Researcher: An isoleucine on a surface helix of nuclear transport factor 2, our target, offers both a greasy side chain and a backbone available for hydrogen bonding. A helical minibinder of 63 residues is modelled over it.

The target sequence is MNPNFDTIGKQFVEQYYSVFDQKEIRGQVAIMYHPTDALLTFEGQQFQGVDAIAEKMKTIPLDNMMRQITTIDCQPTMDGGVLVNVIGQLKNSAENDKPLGFSQTFVLKPANNSFFIFHDIFRLVIHNM

The starting binder is DKMARSTLPALDIGLANLAATIKELGGKSKRFIRMYAKIAELRAKVERDGTHDPKDMDPVLKA

Computed backbone of the complex, before any changes:
């Protein structure tokens, strides 16, 4: 197991959101996913591979999204990867005032001194709604 | 835009990811080889100029 899992996972989250949260370049995150096999599950819908994931990124209505991360938890995997779980809040200032909780889980796999996304699960956390 | 250099780590992840995928497929995927080349061109542009047109990713995804 990778002894640097915590640093790797937290640096990955910073890198991922630094691109994702810029609407104009959001589509660039697609190259961080395994191009044929990575699976994104977004609010229960599944998108596999770079083409489906890039297309989904175009439809997410994040023009005025503000992200606030509450915590990032990381674990090493048996194959040298990193499991990353992110909890935070999202607010679309153009549509309403109430922030929504979110959870996002990544499984990162090693490749050539780097890490790429093999699994990604995103959920808005909606209680009593 | 000063935030263009913040994309360099993501481009480096993409290059490493594609290099591994190309090797796994024995170099038979011409599309992934083209994607690798396009990401490398974009990375060089960002590193040199500190910025890029957001549309510069379109050739990568259409490769």
């Amino acid at each position: 197991m990778n002894p640097n899992f915590d640093t790797i996972g937290k640096q990955f989250v910073e890198q991922y959101y630094s691109v994702f949260d810029q609407k104009e370049i959001r589509g660039q995150v697609a190259i961080m996913y395994h191009p044929t096999d990575a699976l994104l599950t977004f609010e229960g819908q599944q998108f596999q591979g770079v083409d489906a994931i890039a297309e989904k990124m175009k439809t997410i209505p994040l023009d005025n999204m503000m992200r606030q991360i509450t915590t990032i938890d990381c674990q090493p995997t048996m194959d040298g990867g990193v499991l990353v779980n992110v909890i935070g809040q999202l607010k679309n200032s153009a549509e309403n005032d109430k922030p929504l909780g979110f959870s996002q889980t990544f499984v990162l796999k090693p490749a050539n001194n780097s890490f790429f996304i093999f699994h990604d699960i995103f959920r808005l956390v909606i209680h009593n709604m | 835009d000063k935030m263009a250099r913040s994309t360099l780590p993501a481009l480096d992840i993409g290059l490493a990811n594609l290099a591994a995928t190309i090797k796994e497929l024995g170099g038979k995927s011409k599309r992934f080889i083209r994607m690798y080349a396009k990401i490398a061109e974009l990375r060089a542009k960002v590193e040199r100029d500190g910025t890029h047109d957001p549309k510069d990713m379109d050739p990568v995804l259409k490769a």

How do they meet?

Modeller: Every structure and binding outcome here is a computed prediction, not a measurement. That isoleucine is target I31. The binder's first helix runs past target F12, M32 and F116, the second meets I31, P35 and V50, and the third covers E24, I25, Q28 and I31.

Researcher: The first mutant is A16->L + A19->V, in the binder's first helix. A16 makes a backbone hydrogen bond to target N112, which A19 only grazes. What happens?

Modeller: Predicted affinity is lower, so the starting design remains the running best. The mutant cannot be placed reliably on the target. Larger side chains may crowd the region around N112, but neither replacement can be singled out.

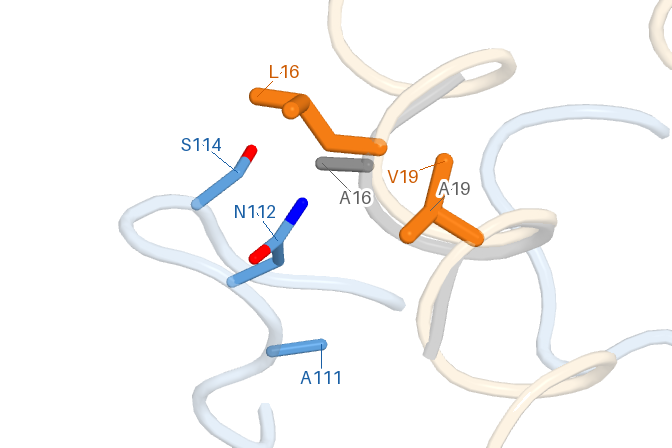
A16->L + A19->V near target A111, N112 and S114, with old side chains gray, new ones orange and target residues blue. Here and below, any dashes link polar atoms that lie close in one sampled model; the discussion ignores those that don't recur across predictions.

Researcher: What about M3->L? That methionine, early in the first helix, rests against target Q22.

Modeller: The score is essentially unchanged, and the replacement is not kept. Leucine leans on target I25 instead, apparently trading one contact for a comparable one.

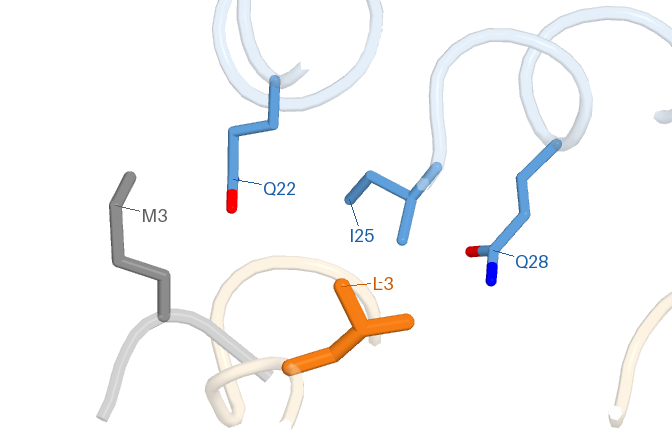
M3->L near target Q22, I25 and Q28, with the old binder overlaid on the new pose.

Researcher: Binder A20, further along that helix, just brushes target A111 and N112. How does A20->W fare?

Modeller: It is superior by the score and becomes the running best. Tryptophan lies against target H34, K109, A111 and F116. Reaching surface that alanine leaves uncovered probably outweighs the losses elsewhere, which include hydrogen bonds to target N112 and Q28.

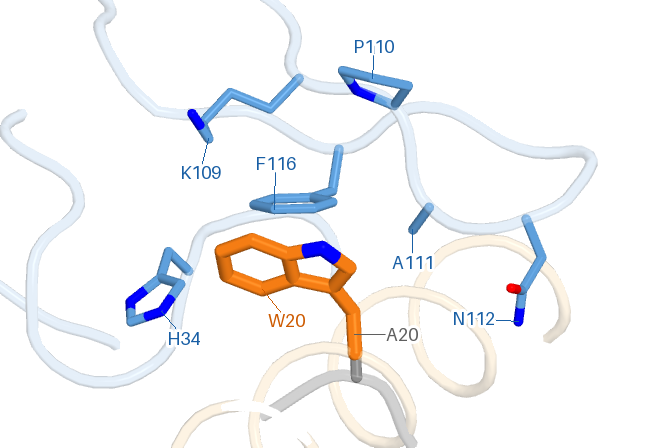
A20->W among target H34, K109, A111 and F116.

Researcher: And N17->S? This first-helix asparagine hydrogen bonds to the backbone of target I31 and Y33 and touches F116.

Modeller: Predicted affinity drops, so N17 stays. Serine retains the Y33 bond and the F116 contact but loses the I31 bond, and binder I13 leaves target F12. Asparagine's longer amide, which can both donate and accept hydrogen bonds, plausibly fits this stretch of backbone better.

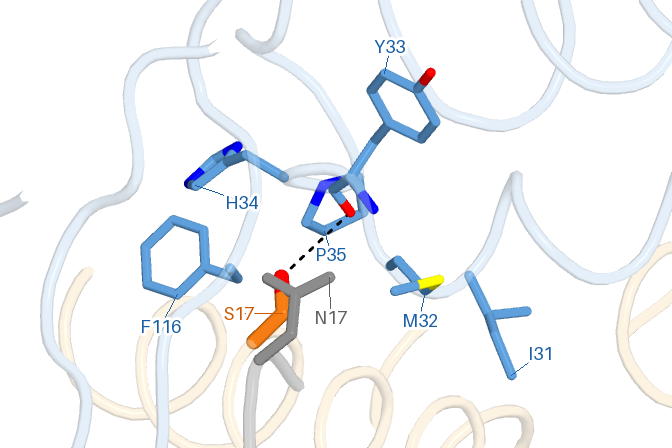
N17->S beside target I31, Y33 and F116.

Researcher: In the third helix, binder M57 sits on target Q28 and I31. What does M57->F do?

Modeller: Predicted affinity is far higher, and this mutant takes over as the running best. Phenylalanine touches the same residues, while binder T7 and H52 gain hydrogen bonds to Q28. A broad, rigid ring may cover this helix face better than flexible methionine and steady Q28 for its partners.

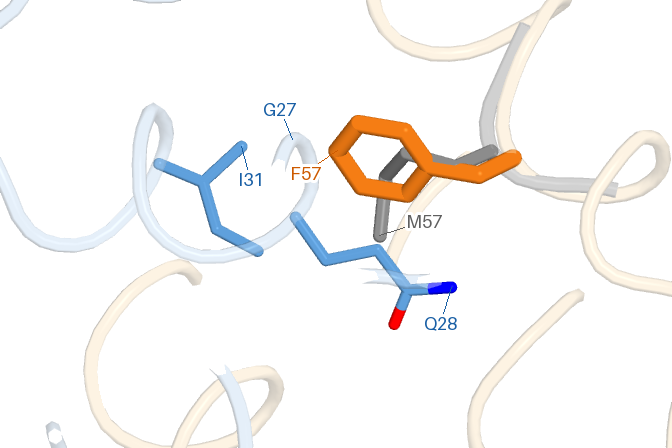
M57->F against target G27, Q28 and I31.

Researcher: L11->E + V60->I alters the first and third helices, where both old residues make only glancing contact with target I31. What follows?

Modeller: The pair is far inferior by the score and is dropped. No dependable binding arrangement emerges. Glutamate may put a charge where the binder needs hydrophobic packing, though the added bulk at position 60 could also contribute.

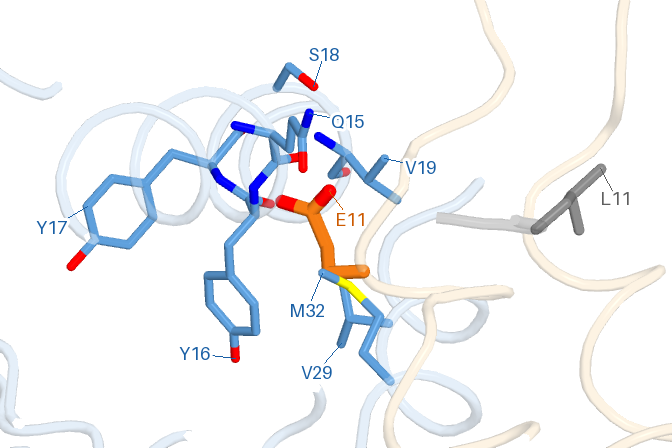
L11->E overlaid on the earlier design's pose, with target Q15, V19 and M32.

Researcher: Next is M3->R + V46->I. Binder M3 now touches target Q22 and I25, while V46, in the second helix, has no lasting contact with the target.

Modeller: This mutant is far superior by the score, and both replacements join the running best. R3 forms a salt bridge with target E24 and rests on I25. Binder K2 gains target Q22 and binder S6 engages target S18 and V19, while binder A10 leaves target M32. I46 still makes no steady contact. The salt bridge is a tempting explanation, but this pair alone cannot assign the credit.

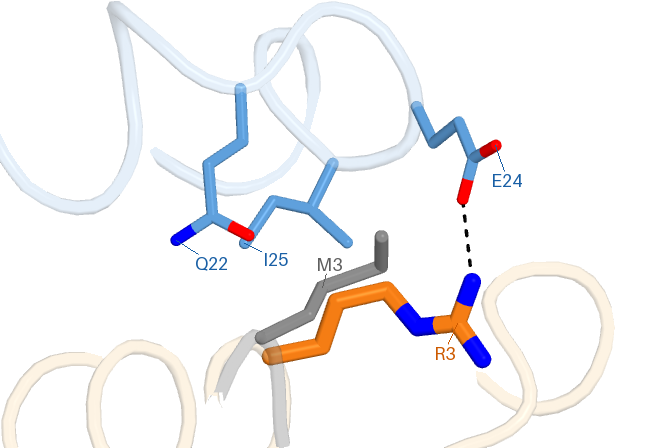
M3->R near target Q22, E24 and I25.

Researcher: Then what of R3->Q, replacing the arginine that meets target E24 and I25?

Modeller: Predicted affinity holds about level, and R3 is retained. Glutamine keeps the I25 contact without the salt bridge, suggesting that the charge pair adds little, as is common where water competes for both partners.

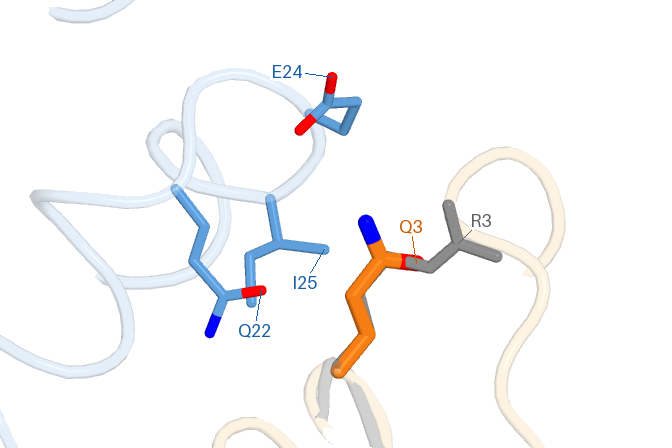
R3->Q beside target Q22, E24 and I25.

Researcher: How does F57->I do, at the binder ring lying on target Q28 and I31?

Modeller: Predicted affinity is much lower, so F57 stays. Isoleucine still touches both residues, but binder K2, R3 and S6 each lose a contact, while A10 regains target M32. A short, branched side chain probably seats the binder differently from a flat ring.

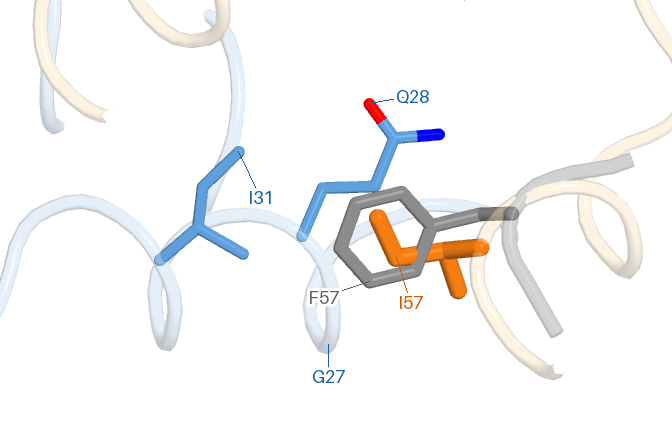
F57->I against target G27, Q28 and I31.

Researcher: Binder P54, early in the third helix, nestles against target E24 and I25. What comes of P54->Y?

Modeller: By the score it is far inferior, and proline is kept. Tyrosine touches E24 but no longer I25, and binder K2, R3 and S6 lose interactions too. Compact proline likely fits a space that cannot take a long aromatic group, and may also help start the helix.

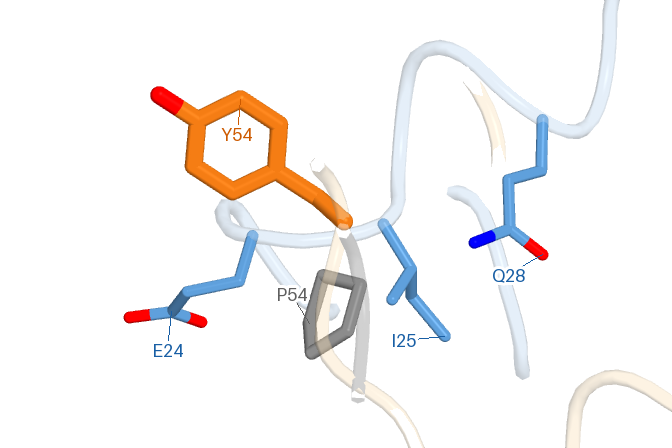
P54->Y near target E24, I25 and Q28.

Researcher: Consider G14->I + M35->R. Binder G14, in the first helix, scarcely reaches target I31, and M35, in the second, lies on target V50.

Modeller: Predicted affinity falls steeply, and neither is carried forward. I14 contacts target Q28, I31 and M32, R35 gives up V50 and only skims I31, and the binder shifts position. Isoleucine may act as a wedge where glycine allows close approach, or arginine may spoil a useful hydrophobic contact. The pair leaves both possibilities open.

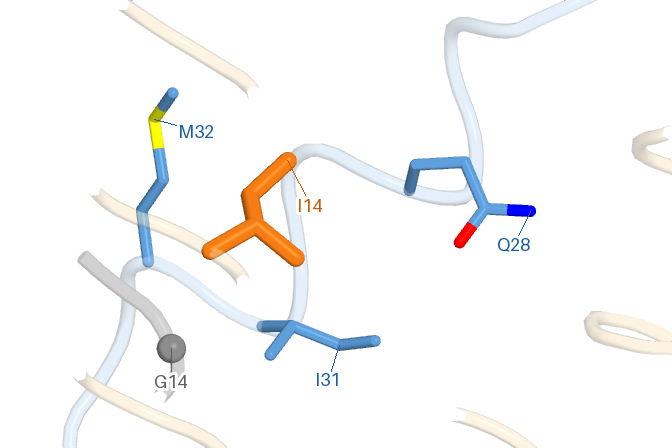
G14->I among target Q28, I31 and M32.

Researcher: What about R3->K + F32->Y? Binder R3 meets target E24 and I25, and F32, in the second helix, covers target P35 and T36.

Modeller: The score hardly moves, leaving the running best as it is. Lysine preserves the salt bridge and tyrosine the ring contacts. Binder H52 adds packing against target Q28, while binder M35 leaves target V50. Both replacements seem conservative enough to do the same jobs.

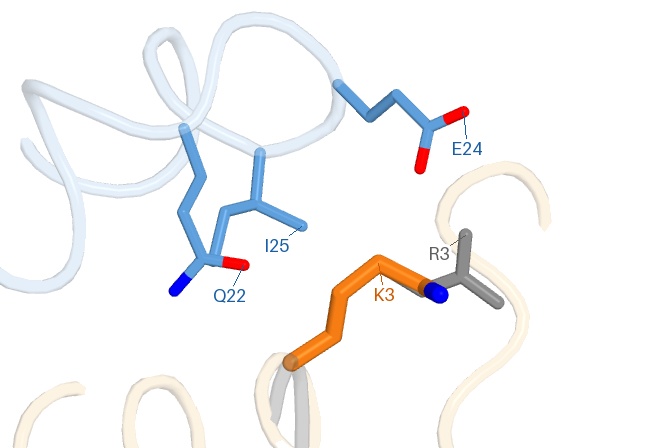
R3->K beside target Q22, E24 and I25.

Researcher: Now S6->D + F57->L. Binder S6, in the first helix, touches target S18 and V19 and hydrogen bonds to Q22 and the S18 backbone. F57 covers target Q28 and I31.

Modeller: The combination has far lower predicted affinity and is discarded. Aspartate keeps the S18 contact and Q22 bond, but loses V19 and the backbone bond. Leucine keeps Q28 but loses I31. From this mutant alone, either could be responsible.

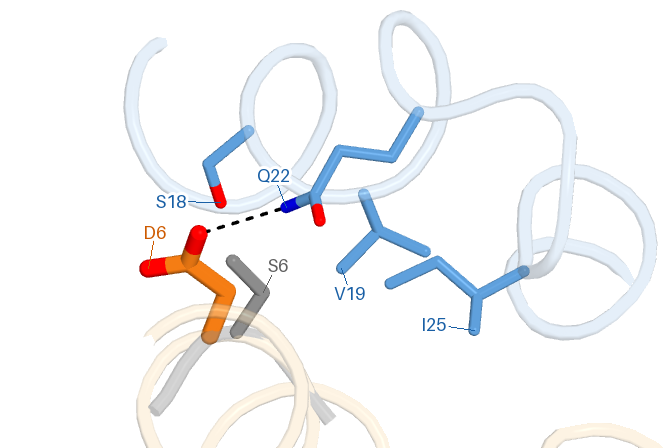
S6->D near target S18, V19, Q22 and I25.

Researcher: And F57->L alone, changing only the ring over target Q28 and I31?

Modeller: It too is far inferior by the score and is not kept, so this replacement is enough to cause a large loss. Leucine meets target G27 and Q28 but misses I31, and binder K2, R3 and S6 lose contacts. Hydrophobicity without the ring's reach appears insufficient.

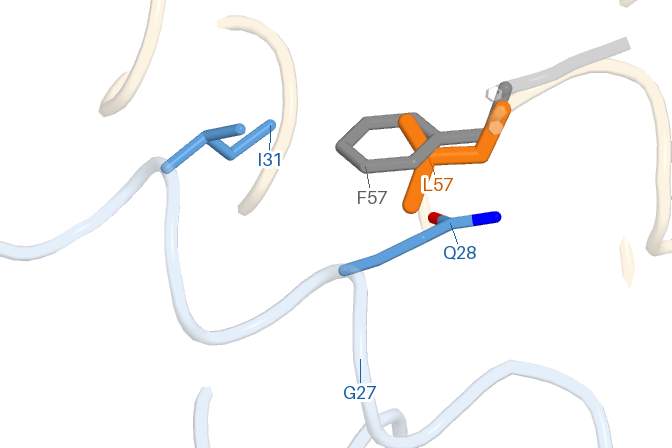
F57->L against target G27, Q28 and I31.

Researcher: R3->M restores the binder's original residue where arginine meets target E24 and I25. What is the result?

Modeller: Predicted affinity is about the same, and the running best keeps R3. Methionine touches I25 with no salt bridge. Because this mutant still carries I46, the earlier paired gain probably owes more to V46->I. The contacts do not explain that, although better packing within the binder is one possibility.

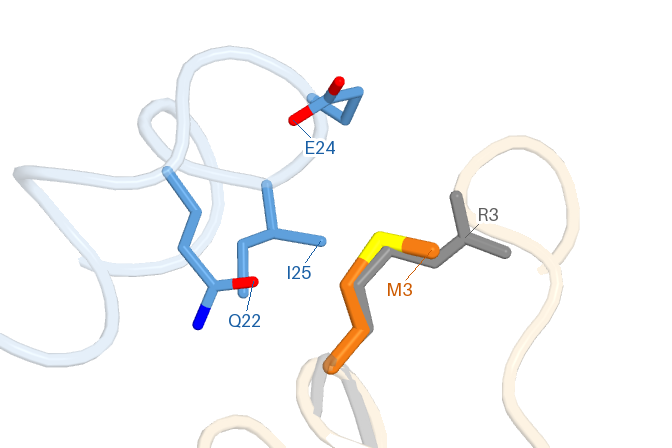
R3->M beside target Q22, E24 and I25.

Researcher: How about I39->R + F57->V? Binder I39, in the second helix, presses on target I31, which F57 touches along with Q28.

Modeller: The mutant is far inferior by the score, and both old residues stay. Its placement on the target is uncertain. A charge and a smaller side chain presumably strip hydrophobic cover from I31, though their effects cannot be separated.

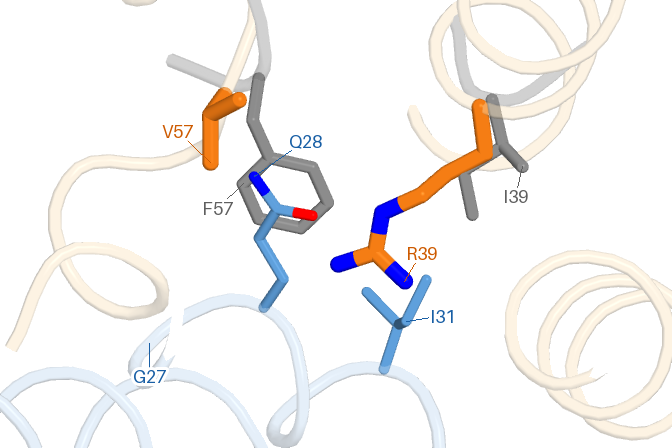
I39->R + F57->V overlaid on the earlier design's pose, with target G27, Q28 and I31.

Researcher: F57->N puts an amide where the binder's ring meets target Q28 and I31. How does it compare?

Modeller: Predicted affinity is far lower, so phenylalanine remains. There is no trustworthy pose from which to read contacts. Small, polar asparagine is probably a poor partner for the hydrocarbon side chain of I31.

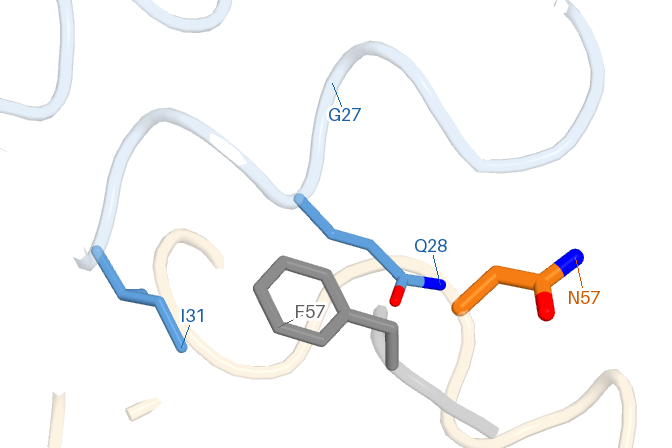
F57->N overlaid on the earlier design's pose, with target G27, Q28 and I31.

Researcher: What does S6->D do by itself, at the serine contacting target S18, V19 and Q22?

Modeller: It roughly ties with the running best and is not adopted. Aspartate again keeps S18 and Q22 while losing V19 and the backbone bond, and binder K2 leaves Q22. Those lost interactions look dispensable, which points to leucine as the problem in S6->D + F57->L.

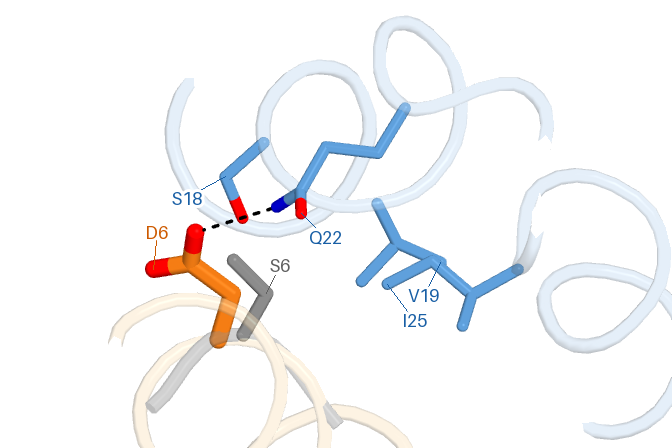
S6->D beside target S18, V19, Q22 and I25.

Researcher: And W20->K, where the binder's tryptophan spans target H34, K109, A111 and F116?

Modeller: Predicted affinity shows no clear change, and W20 stays. Lysine touches only A111, while binder A16 gains that residue and binder A10 gains target M32. A long side chain may be enough here. Binder N17 loses its bond to target I31 and binder I13 leaves target F12, as with N17->S, so those losses alone do not explain that mutant's decline.

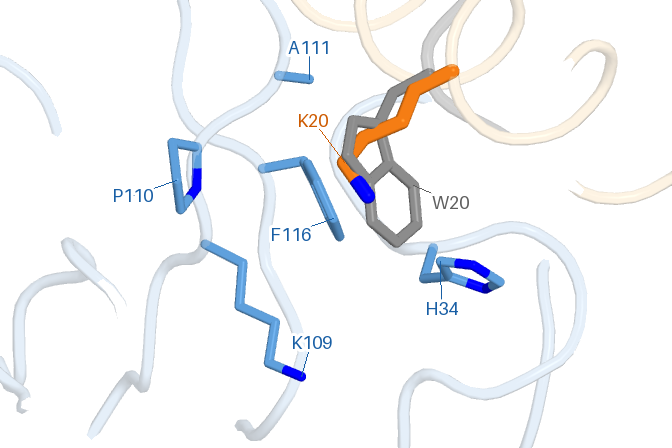
W20->K among target H34, K109, A111 and F116.

Researcher: Which design is best overall?

Modeller: The one carrying M3->R + A20->W + V46->I + M57->F. Its predicted affinity is far higher than the starting design's, and its interface is modelled with confidence.

Its sequence is DKRARSTLPALDIGLANLAWTIKELGGKSKRFIRMYAKIAELRAKIERDGTHDPKDFDPVLKA

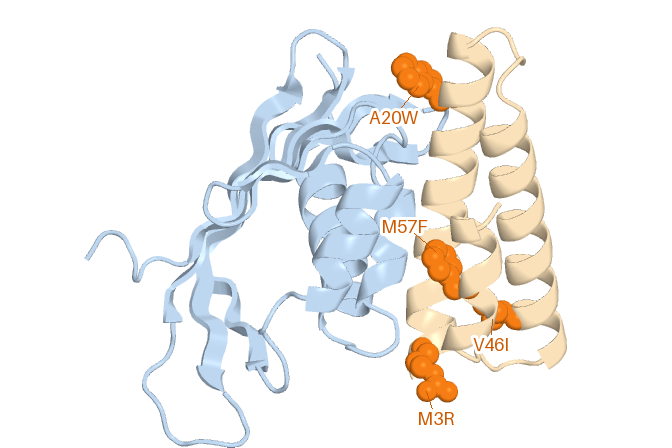
The final complex, with the target pale blue, the binder pale orange and side chains that differ from the start as orange spheres.

Researcher: What does this target want from a binder?

Modeller: Most clearly, the predictions favor phenylalanine at binder position 57, lying across target Q28 and I31. Methionine, isoleucine, leucine and asparagine are all far inferior by the score. They also favor asparagine over serine at 17, against the target backbone at I31 and Y33, and compact proline over tyrosine at 54, beside target E24 and I25. Position 20 appears to need length enough to reach target A111, with tryptophan and lysine comparable. Isoleucine at 46 seems to help indirectly.

Binder position 3 accepts charged, polar and hydrophobic side chains that touch target I25, and position 6 takes serine or aspartate. The predictions argue against giving up the ring at 57 or adding bulk at 54. More tentatively, since the evidence comes from paired replacements, they discourage enlarging binder G14, A16 and A19, or putting charges in place of the hydrophobic L11, M35 and I39.